A valine on a β-strand of the target, a TsaA-like domain-containing protein, offered both a hydrophobic side chain and backbone groups free for hydrogen bonding. A nanobody was modelled against this strand and the loops around it. All structures and rankings described here were computed, and none was measured.

Target sequence: MEINPIGTAYKKESSDIMKIEIRQDYAEGLEGIDSLKEIVILYWMHELGKKERKKLKVHPRGDPTRPLAGVFTLRSPLRPNPIGVTKVRLVGREENSLFVEGLDAFDESPVVDIKKA

Starting nanobody: EVQLVESGGGLVQTGDSLRLSCAASGSSSILLIMAWFRQAPGKQRELVARVYLNGFTEYADFAKVRFTISRDTAKQTVYLQMSSLRPEDTAVYYCAVQDITDTYWGQGTQVTVSS

The two are predicted to dock like this:
């Protein structure tokens, strides 16, 4: 099973808007997207190492005073497949670039998929 | 550098209409959001309405019925059509535009609604 990134999310410092650049190979998938007010971005939280991804129980919010909880009951990036899922406002499009408001990804995060909200 | 020129403000009577205009020039980047804000004396600046590059709009609750925002992308101009004006709409109205990096503000245009 393979996951193919379709693009990359970029953030300028202090901006509330992120640019998602879609690879040319997937650009036809953007047809019709301009009519959508909101979309769901699936992105890879790529700053975790493989050892951190093997943990299945963590303290919520990293607070050691909280009892351990299973990672599938949480939104923690510490999980086997650190996929972020965020509903965003589509602000506009320029060629293969989408401009979105509300994406909580780090700069240069791989985008793995886009879905209708 | 982005320059904003606002126009259309003035003194009107309750019930009148006004159309504000704001033309942007000098942008090296695409303008993603264009908006109108207002500030009455002694109050904080508040959003009136904004329009996105893709045409979708958002309005403050007080503006939803009486005000309409629109943009002309070819002219890089944003408009605010204000109808059924009330004395509480008296404020300085500011144009704002946003690209991927920064937000730029106009100097403001006074709207005064007399009873």
């Amino acid at each position: 099973m393979e996951i193919n990134p379709i693009g990359t999310a970029y953030k300028k410092e202090s901006s509330d808007i992120m640019k998602i650049e879609i690879r040319q190979d997937y650009a036809e998938g953007l047809e019709g997207i301009d009519s959508l007010k909101e979309i769901v971005i699936l992105y890879w939280m790529h700053e975790l190492g493989k050892k951190e991804r093997k943990k299945l129980k963590v303290h919520p919010r990293g607070d050691p005073t909280r009892p351990l909880a299973g990672v599938f009951t949480l939104r923690s990036p510490l999980r086997p497949n650190p996929i972020g899922v965020t509903k965003v406002r589509l602000v506009g499009r320029e060629e293969n670039s989408l401009f979105v408001e509300g994406l909580d990804a780090f700069d240069e995060s791989p985008v793995v998929d886009i879905k209708k909200a | 550098e982005v320059q904003l020129v606002e126009s259309g403000g003035g003194l009107v009577q309750t019930g009148d209409s006004l159309r504000l205009s704001c033309a942007a020039s000098g942008s090296s980047s695409i303008l993603l959001i264009m908006a109108w804000f207002r500030q009455a004396p002694g109050k904080q600046r508040e959003l009136v309405a904004r329009v996105y590059l893709n045409g979708f709009t958002e309005y403050a609750d007080f503006a939803k019925v009486r005000f309409t925002i629109s943009r002309d992308t070819a002219k890089q101009t944003v408009y605010l059509q204000m109808s059924s004006l009330r004395p509480e709409d008296t404020a300085v109205y500011y144009c704002a535009v946003q690209d991927i990096t920064d937000t730029y503000w106009g100097q403001g245009t006074q709207v005064t609604v007399s009873s």

Residues are numbered sequentially along each chain, without an antibody numbering scheme. In the starting model, the nanobody's CDR2 lay along the strand carrying the target's Val91, with Arg89 and Glu101 as charged partners nearby. CDR1 and CDR3 converged on the target's Ile17 and Phe99. Each mutant was compared with the parent sequence, meaning the best design up to that point.

The first mutant combined L53D and F56Q in CDR2 and ranked far lower. Leu53 had made a backbone hydrogen bond with the target's Val91 and rested against Gly92, while Phe56 lay across the target's Ser35, Leu36 and Lys37. With both made polar, no reliable pose emerged. Lost hydrophobic contact was a plausible cause, though neither swap could be singled out.

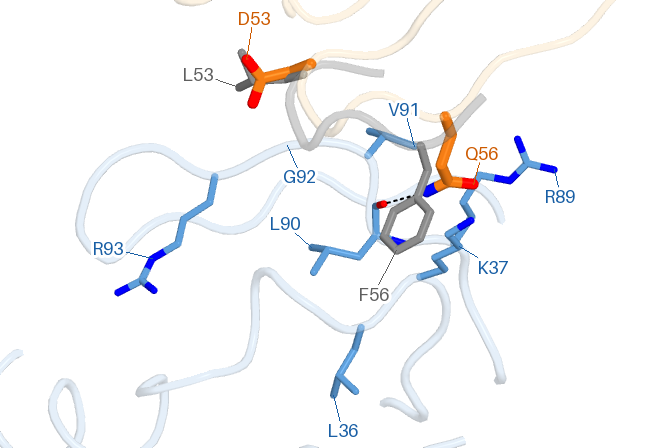
F56Q and L53D near the target's Leu36, Lys37, Val91 and Gly92, with old side chains gray, new ones orange and target residues blue. In every panel, a dashed line is a polar contact in that particular model; the text follows the consensus of the predictions, so the two can differ.

L32N with R50N also ranked far lower, and the model could not place the nanobody with confidence. In CDR1, Leu32 had nestled against the target's Ile17 and Phe99, and in CDR2, Arg50 had formed a salt bridge with Glu101. A short, neutral amide is a poor substitute in either role.

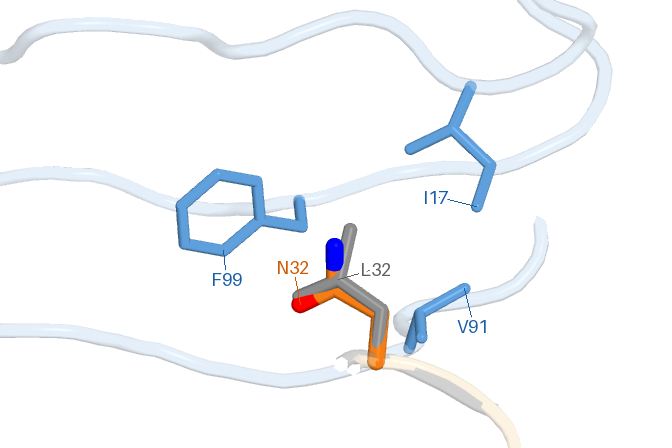
L32N, overlaid on the parent pose, beside the target's Ile17, Val91 and Phe99.

Pairing Y52M with N54D sent the ranking far down. Tyr52 had lain against the target's Arg89 and Val91 and hydrogen-bonded to Arg89 and Glu101. Asn54 had bonded to the backbone of Leu90 and Val91. The mutant's pose was uncertain, but aspartate lacks asparagine's side-chain donor, which may have mattered beside that backbone.

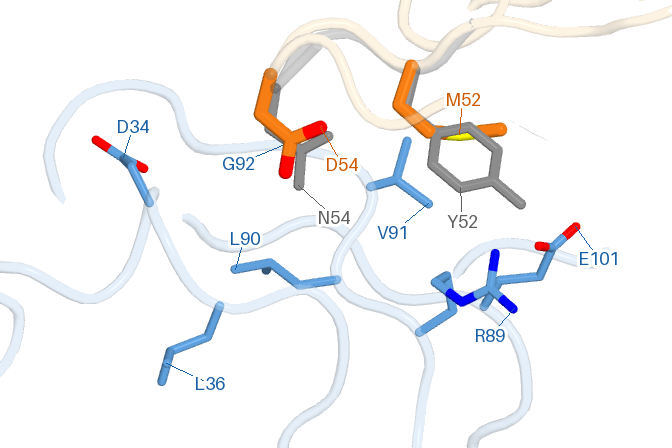
N54D and Y52M, overlaid on the parent pose, near the target's Arg89, Leu90, Val91 and Glu101.

Y52W alone ranked far lower, again without a dependable pose. Tryptophan kept the position aromatic, but its larger ring may not have fitted against the target's Arg89 and Val91.

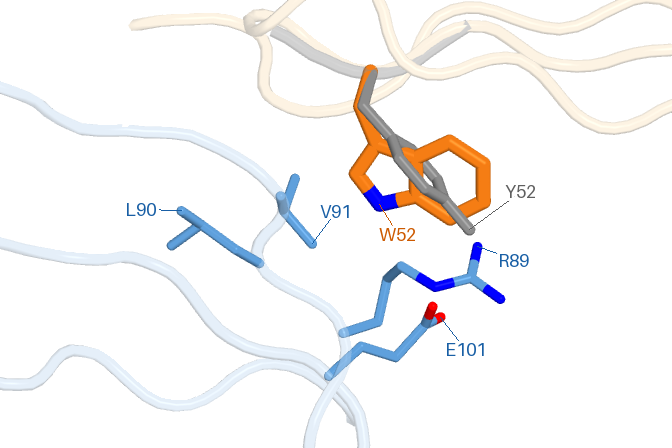
Y52W, overlaid on the parent pose, beside the target's Arg89, Val91 and Glu101.

The F56D mutant ranked lower. Aspartate might in principle pair with the target's Lys37, but no trustworthy pose showed this, and it could hardly cover Ser35 to Lys37 as the phenyl ring had.

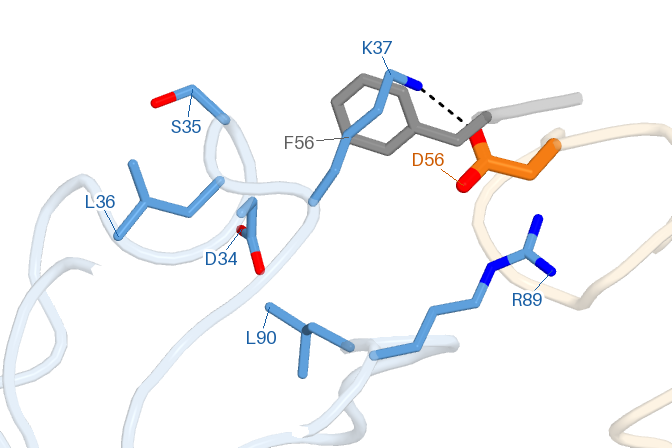
F56D near the target's Ser35, Leu36 and Lys37.

With I33H in CDR1, the ranking fell a long way. Ile33 had touched the target's Ile17, one aliphatic side chain against another. A flat, polar imidazole probably suited that spot poorly, though the placement was too uncertain to tell.

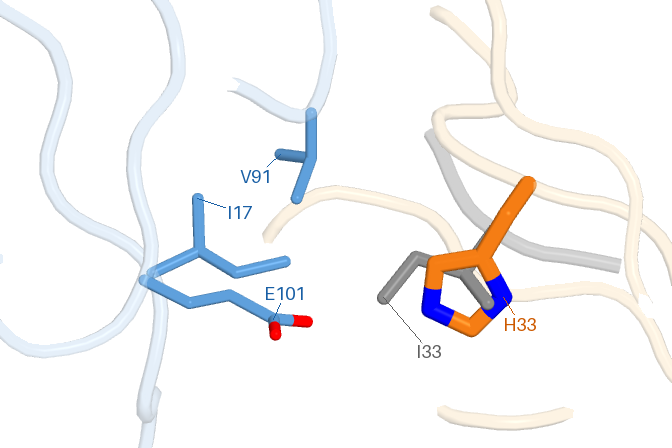
I33H near the target's Ile17, Val91 and Glu101.

L32G together with Y52L ranked far lower and left the docking unresolved. Glycine removed the side chain that had met the target's Ile17 and Phe99, while leucine removed the hydroxyl that had reached Arg89 and Glu101. This mutant could not separate the two effects.

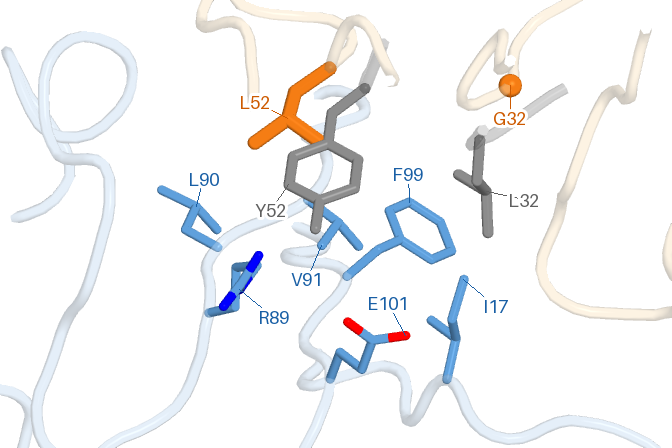
Y52L and L32G near the target's Ile17, Arg89, Val91, Phe99 and Glu101.

L32F on its own ranked far lower too. No convincing pose was found, although the position remained hydrophobic. The space beside the target's Ile17 and Phe99 may have been the wrong shape for a rigid ring.

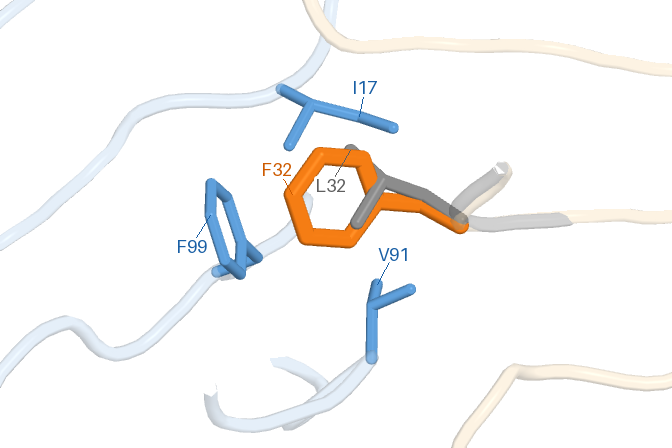
L32F, overlaid on the parent pose, beside the target's Ile17, Val91 and Phe99.

The smaller L32V likewise came out far lower, with no settled pose. Valine is shorter and branches closer to the backbone, so it may have fallen short of the target's Ile17 and Phe99. Together with the phenylalanine result, this suggested a need for leucine's particular size and shape.

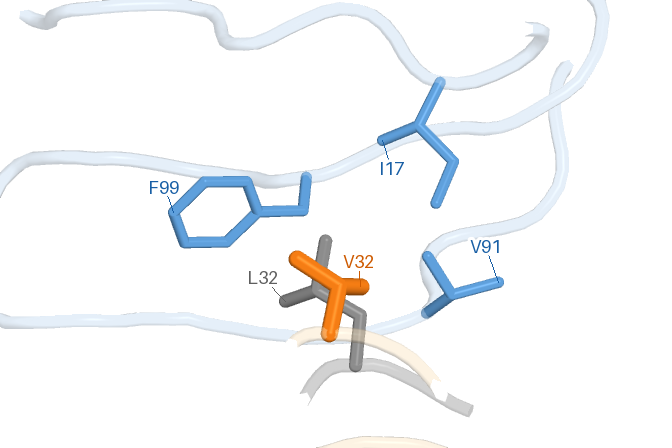
L32V beside the target's Ile17, Val91 and Phe99.

D102G in CDR3 ranked higher and became the parent sequence. Asp102 had made no consistent contact with the target, and Gly102 only grazed the target's Ser15, so the contacts did not explain the gain. Losing a charge or freeing the loop's backbone may have helped.

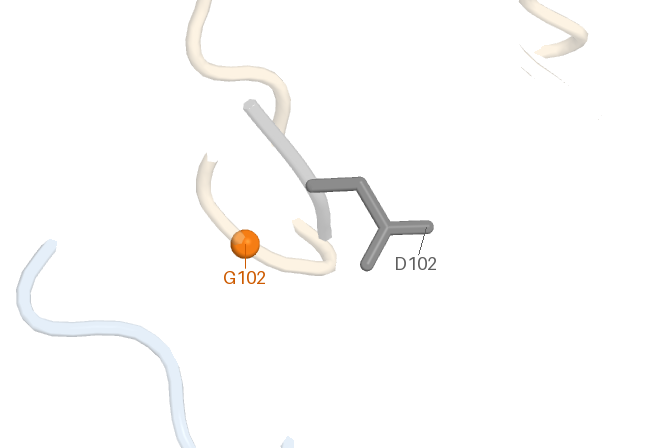
D102G, with no target residue close enough to be drawn.

Adding E58D and I100L produced a mutant that ranked higher again, and both swaps were carried forward. In CDR2, Asp58 kept the salt bridge that Glu58 had made with the target's Arg89, using a shorter side chain. In CDR3, Ile100 had contacted the target's Lys12, Ile17 and Phe99, with a backbone hydrogen bond to Ser15, whereas Leu100 leaned on Lys19 and Phe99. The nanobody's Leu53 also gained packing against Val91.

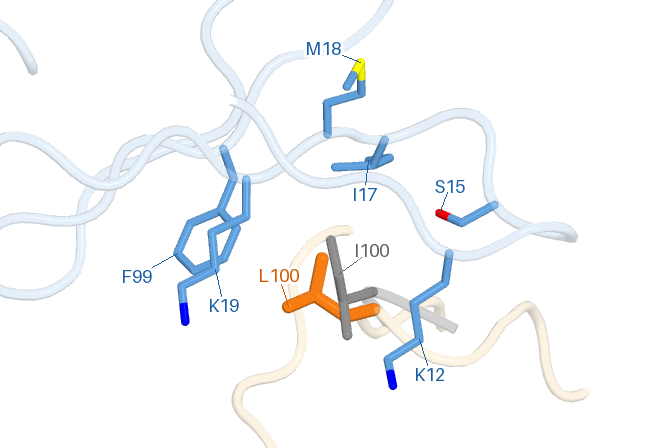
I100L among the target's Lys12, Ser15, Ile17, Lys19 and Phe99.

Tried on this new parent sequence, F56D ranked lower once more. Asp56 now did form a salt bridge with the target's Lys37, and Tyr52 gained contact with Glu101. However, the ring's packing on Ser35 to Lys37 was gone, and the nanobody's Leu53, Asn54 and Gln98 lost packing against Val91, Gly92 and Ile17, respectively. An ion pair apparently could not repay that loss.

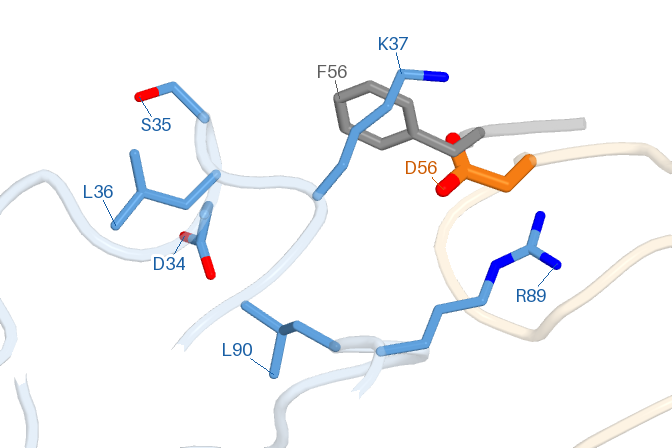
F56D beside the target's Ser35, Leu36 and Lys37.

The reversion L100I ranked about level, so leucine stayed. Isoleucine gave up the target's Lys19, recovered Ile17 and the backbone bond to Ser15, and kept Phe99. Since the isomers did about equally well, the earlier gain probably came mostly from E58D.

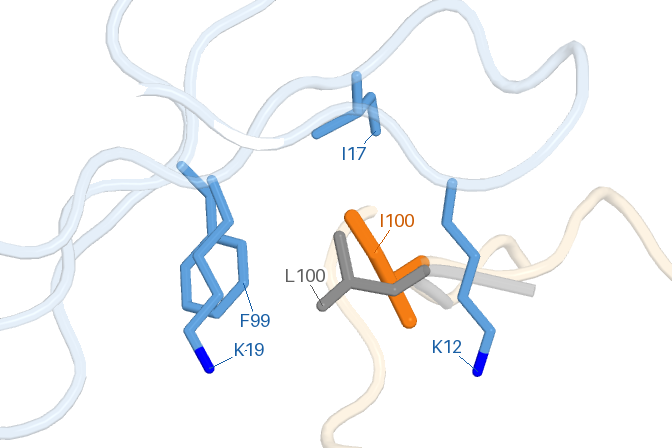
L100I among the target's Lys12, Ile17, Lys19 and Phe99.

T101Q in CDR3 left the ranking essentially unchanged and was not kept. Thr101 had only brushed the target's Ser14, while Gln101 reached Lys12 and made a backbone hydrogen bond to Ser14. Added contact at this edge brought no evident benefit.

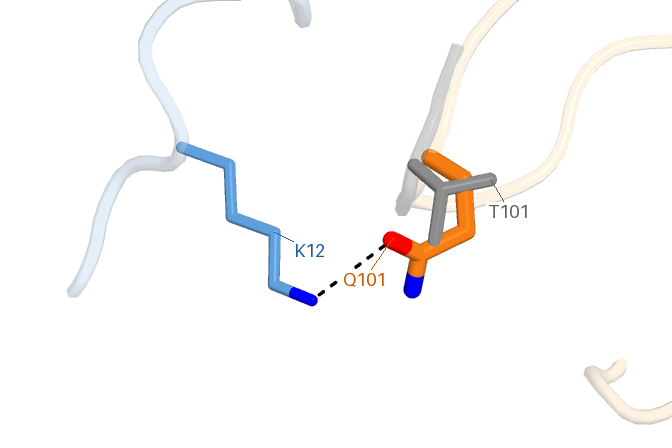
T101Q beside the target's Lys12.

The mutant carrying L32W and D58Y ranked far lower and could not be docked reliably. Leu32 had by then been fitted against the target's Ile17, Val91 and Phe99, and Asp58 had paired with Arg89. Crowding at the former position, loss of charge at the latter, or both could have been responsible.

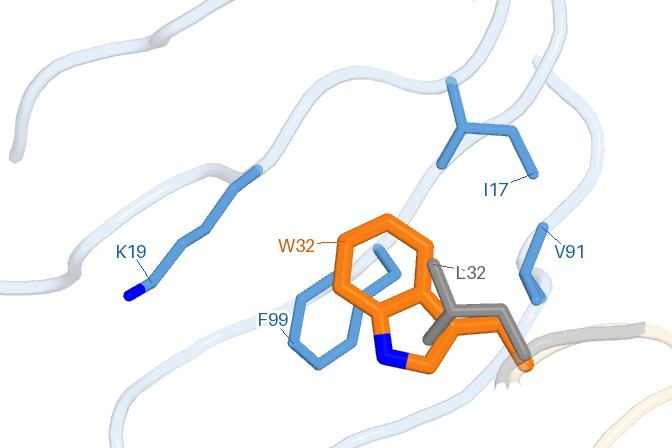
L32W, overlaid on the parent pose, among the target's Ile17, Lys19, Val91 and Phe99.

Y52L by itself ranked higher and joined the parent sequence. Leucine gave up tyrosine's hydrogen bond to the target's Glu101 but still packed against Arg89 and Val91, and the neighbouring Leu53 now reached Phe99. A compact side chain may have let CDR2 settle more closely, consistent with the poor showing of tryptophan. This also cast suspicion on L32G in the earlier pairing, although the background had since changed.

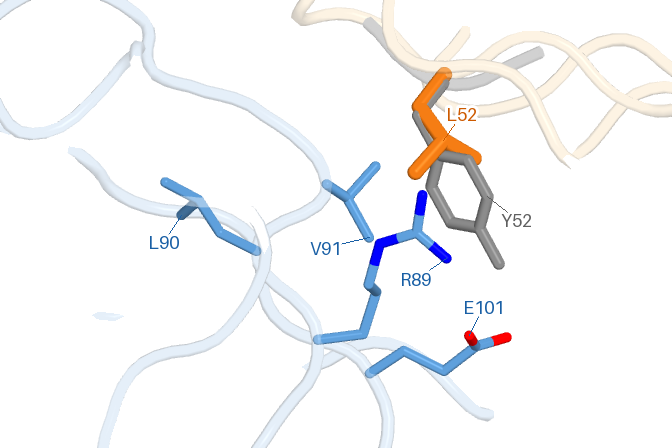
Y52L beside the target's Arg89, Val91 and Glu101.

Repeating L100I here made little difference to the ranking, and Leu100 was retained. Both isomers touched the target's Phe99 and bonded through their backbone to Ser15, with isoleucine again trading Lys19 for Ile17. The nanobody's Ile30 gained contact with Glu94, while Leu53 lost Phe99.

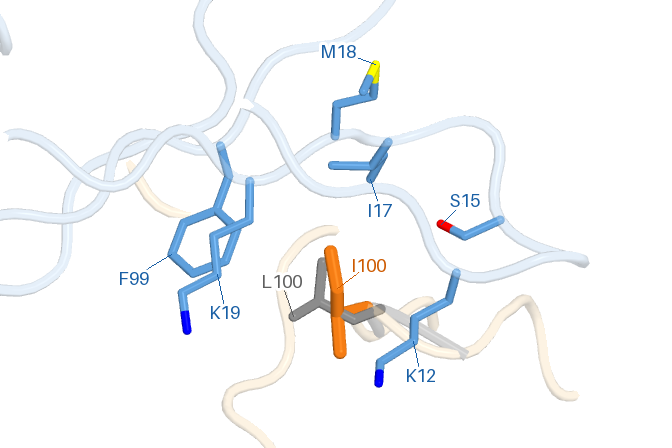
L100I among the target's Ser15, Ile17, Lys19 and Phe99.

F56R combined with L100E ranked far lower. Arg56 hydrogen-bonded to the backbone of the target's Ser35 and lay against Lys37, but no longer covered Leu36. Glu100 formed a salt bridge with Lys19 and still touched Phe99, but lost the bond to Ser15. The nanobody's Asn54 gained a hydrogen bond to the Val91 backbone, and Leu53 lost Phe99. The new polar contacts seemingly did not offset putting charges on hydrophobic surfaces, though each swap's share was unclear.

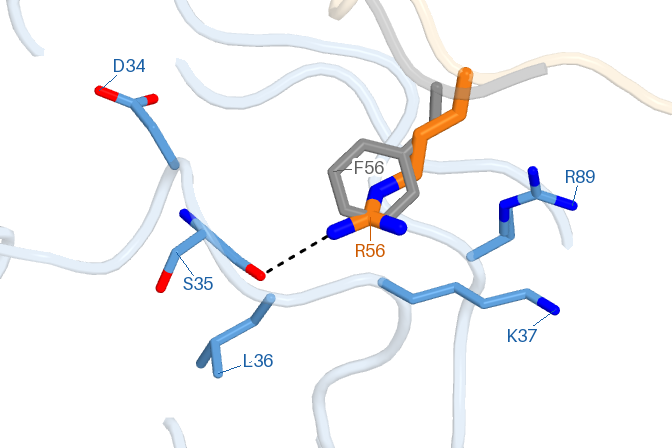
F56R near the target's Ser35, Leu36 and Lys37.

D58W dropped the ranking far lower, and no credible pose remained. Tryptophan could not preserve the salt bridge with the target's Arg89, and its bulk may have added to the cost.

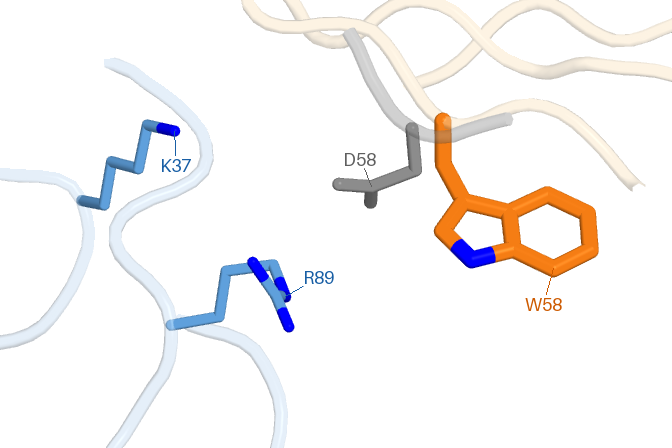
D58W near the target's Lys37 and Arg89.

The best design therefore carried Y52L, E58D, I100L and D102G. It ranked far higher than the starting nanobody, and its interface was predicted with confidence.

Final nanobody: EVQLVESGGGLVQTGDSLRLSCAASGSSSILLIMAWFRQAPGKQRELVARVLLNGFTDYADFAKVRFTISRDTAKQTVYLQMSSLRPEDTAVYYCAVQDLTGTYWGQGTQVTVSS

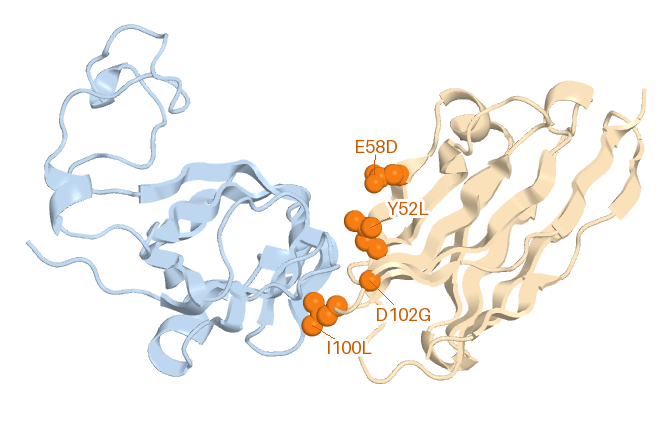
The final complex, with the target pale blue, the nanobody pale orange and side chains that differ from the start shown as orange spheres.

Taken together, the predictions favored closely fitted hydrophobic side chains around a backbone pairing with the target's Val91. On the nanobody, that meant leucine at 32 and isoleucine at 33 against the target's Ile17, leucine at 52 against Arg89 and Val91, phenylalanine at 56 over Ser35 to Lys37, and either leucine or isoleucine at 100 against Phe99. Leu53 and Asn54 held the strand pairing, and Arg50 bridged to the target's Glu101, although none of these was changed alone. Position 58 did best with an acid, apparently the shorter aspartate, facing Arg89, and glycine was preferred to aspartate at 102. The changes to avoid were resizing Leu32, putting histidine at 33 or tryptophan at 52 or 58, and trading hydrophobic packing for a charge, even where a target lysine offered a salt bridge.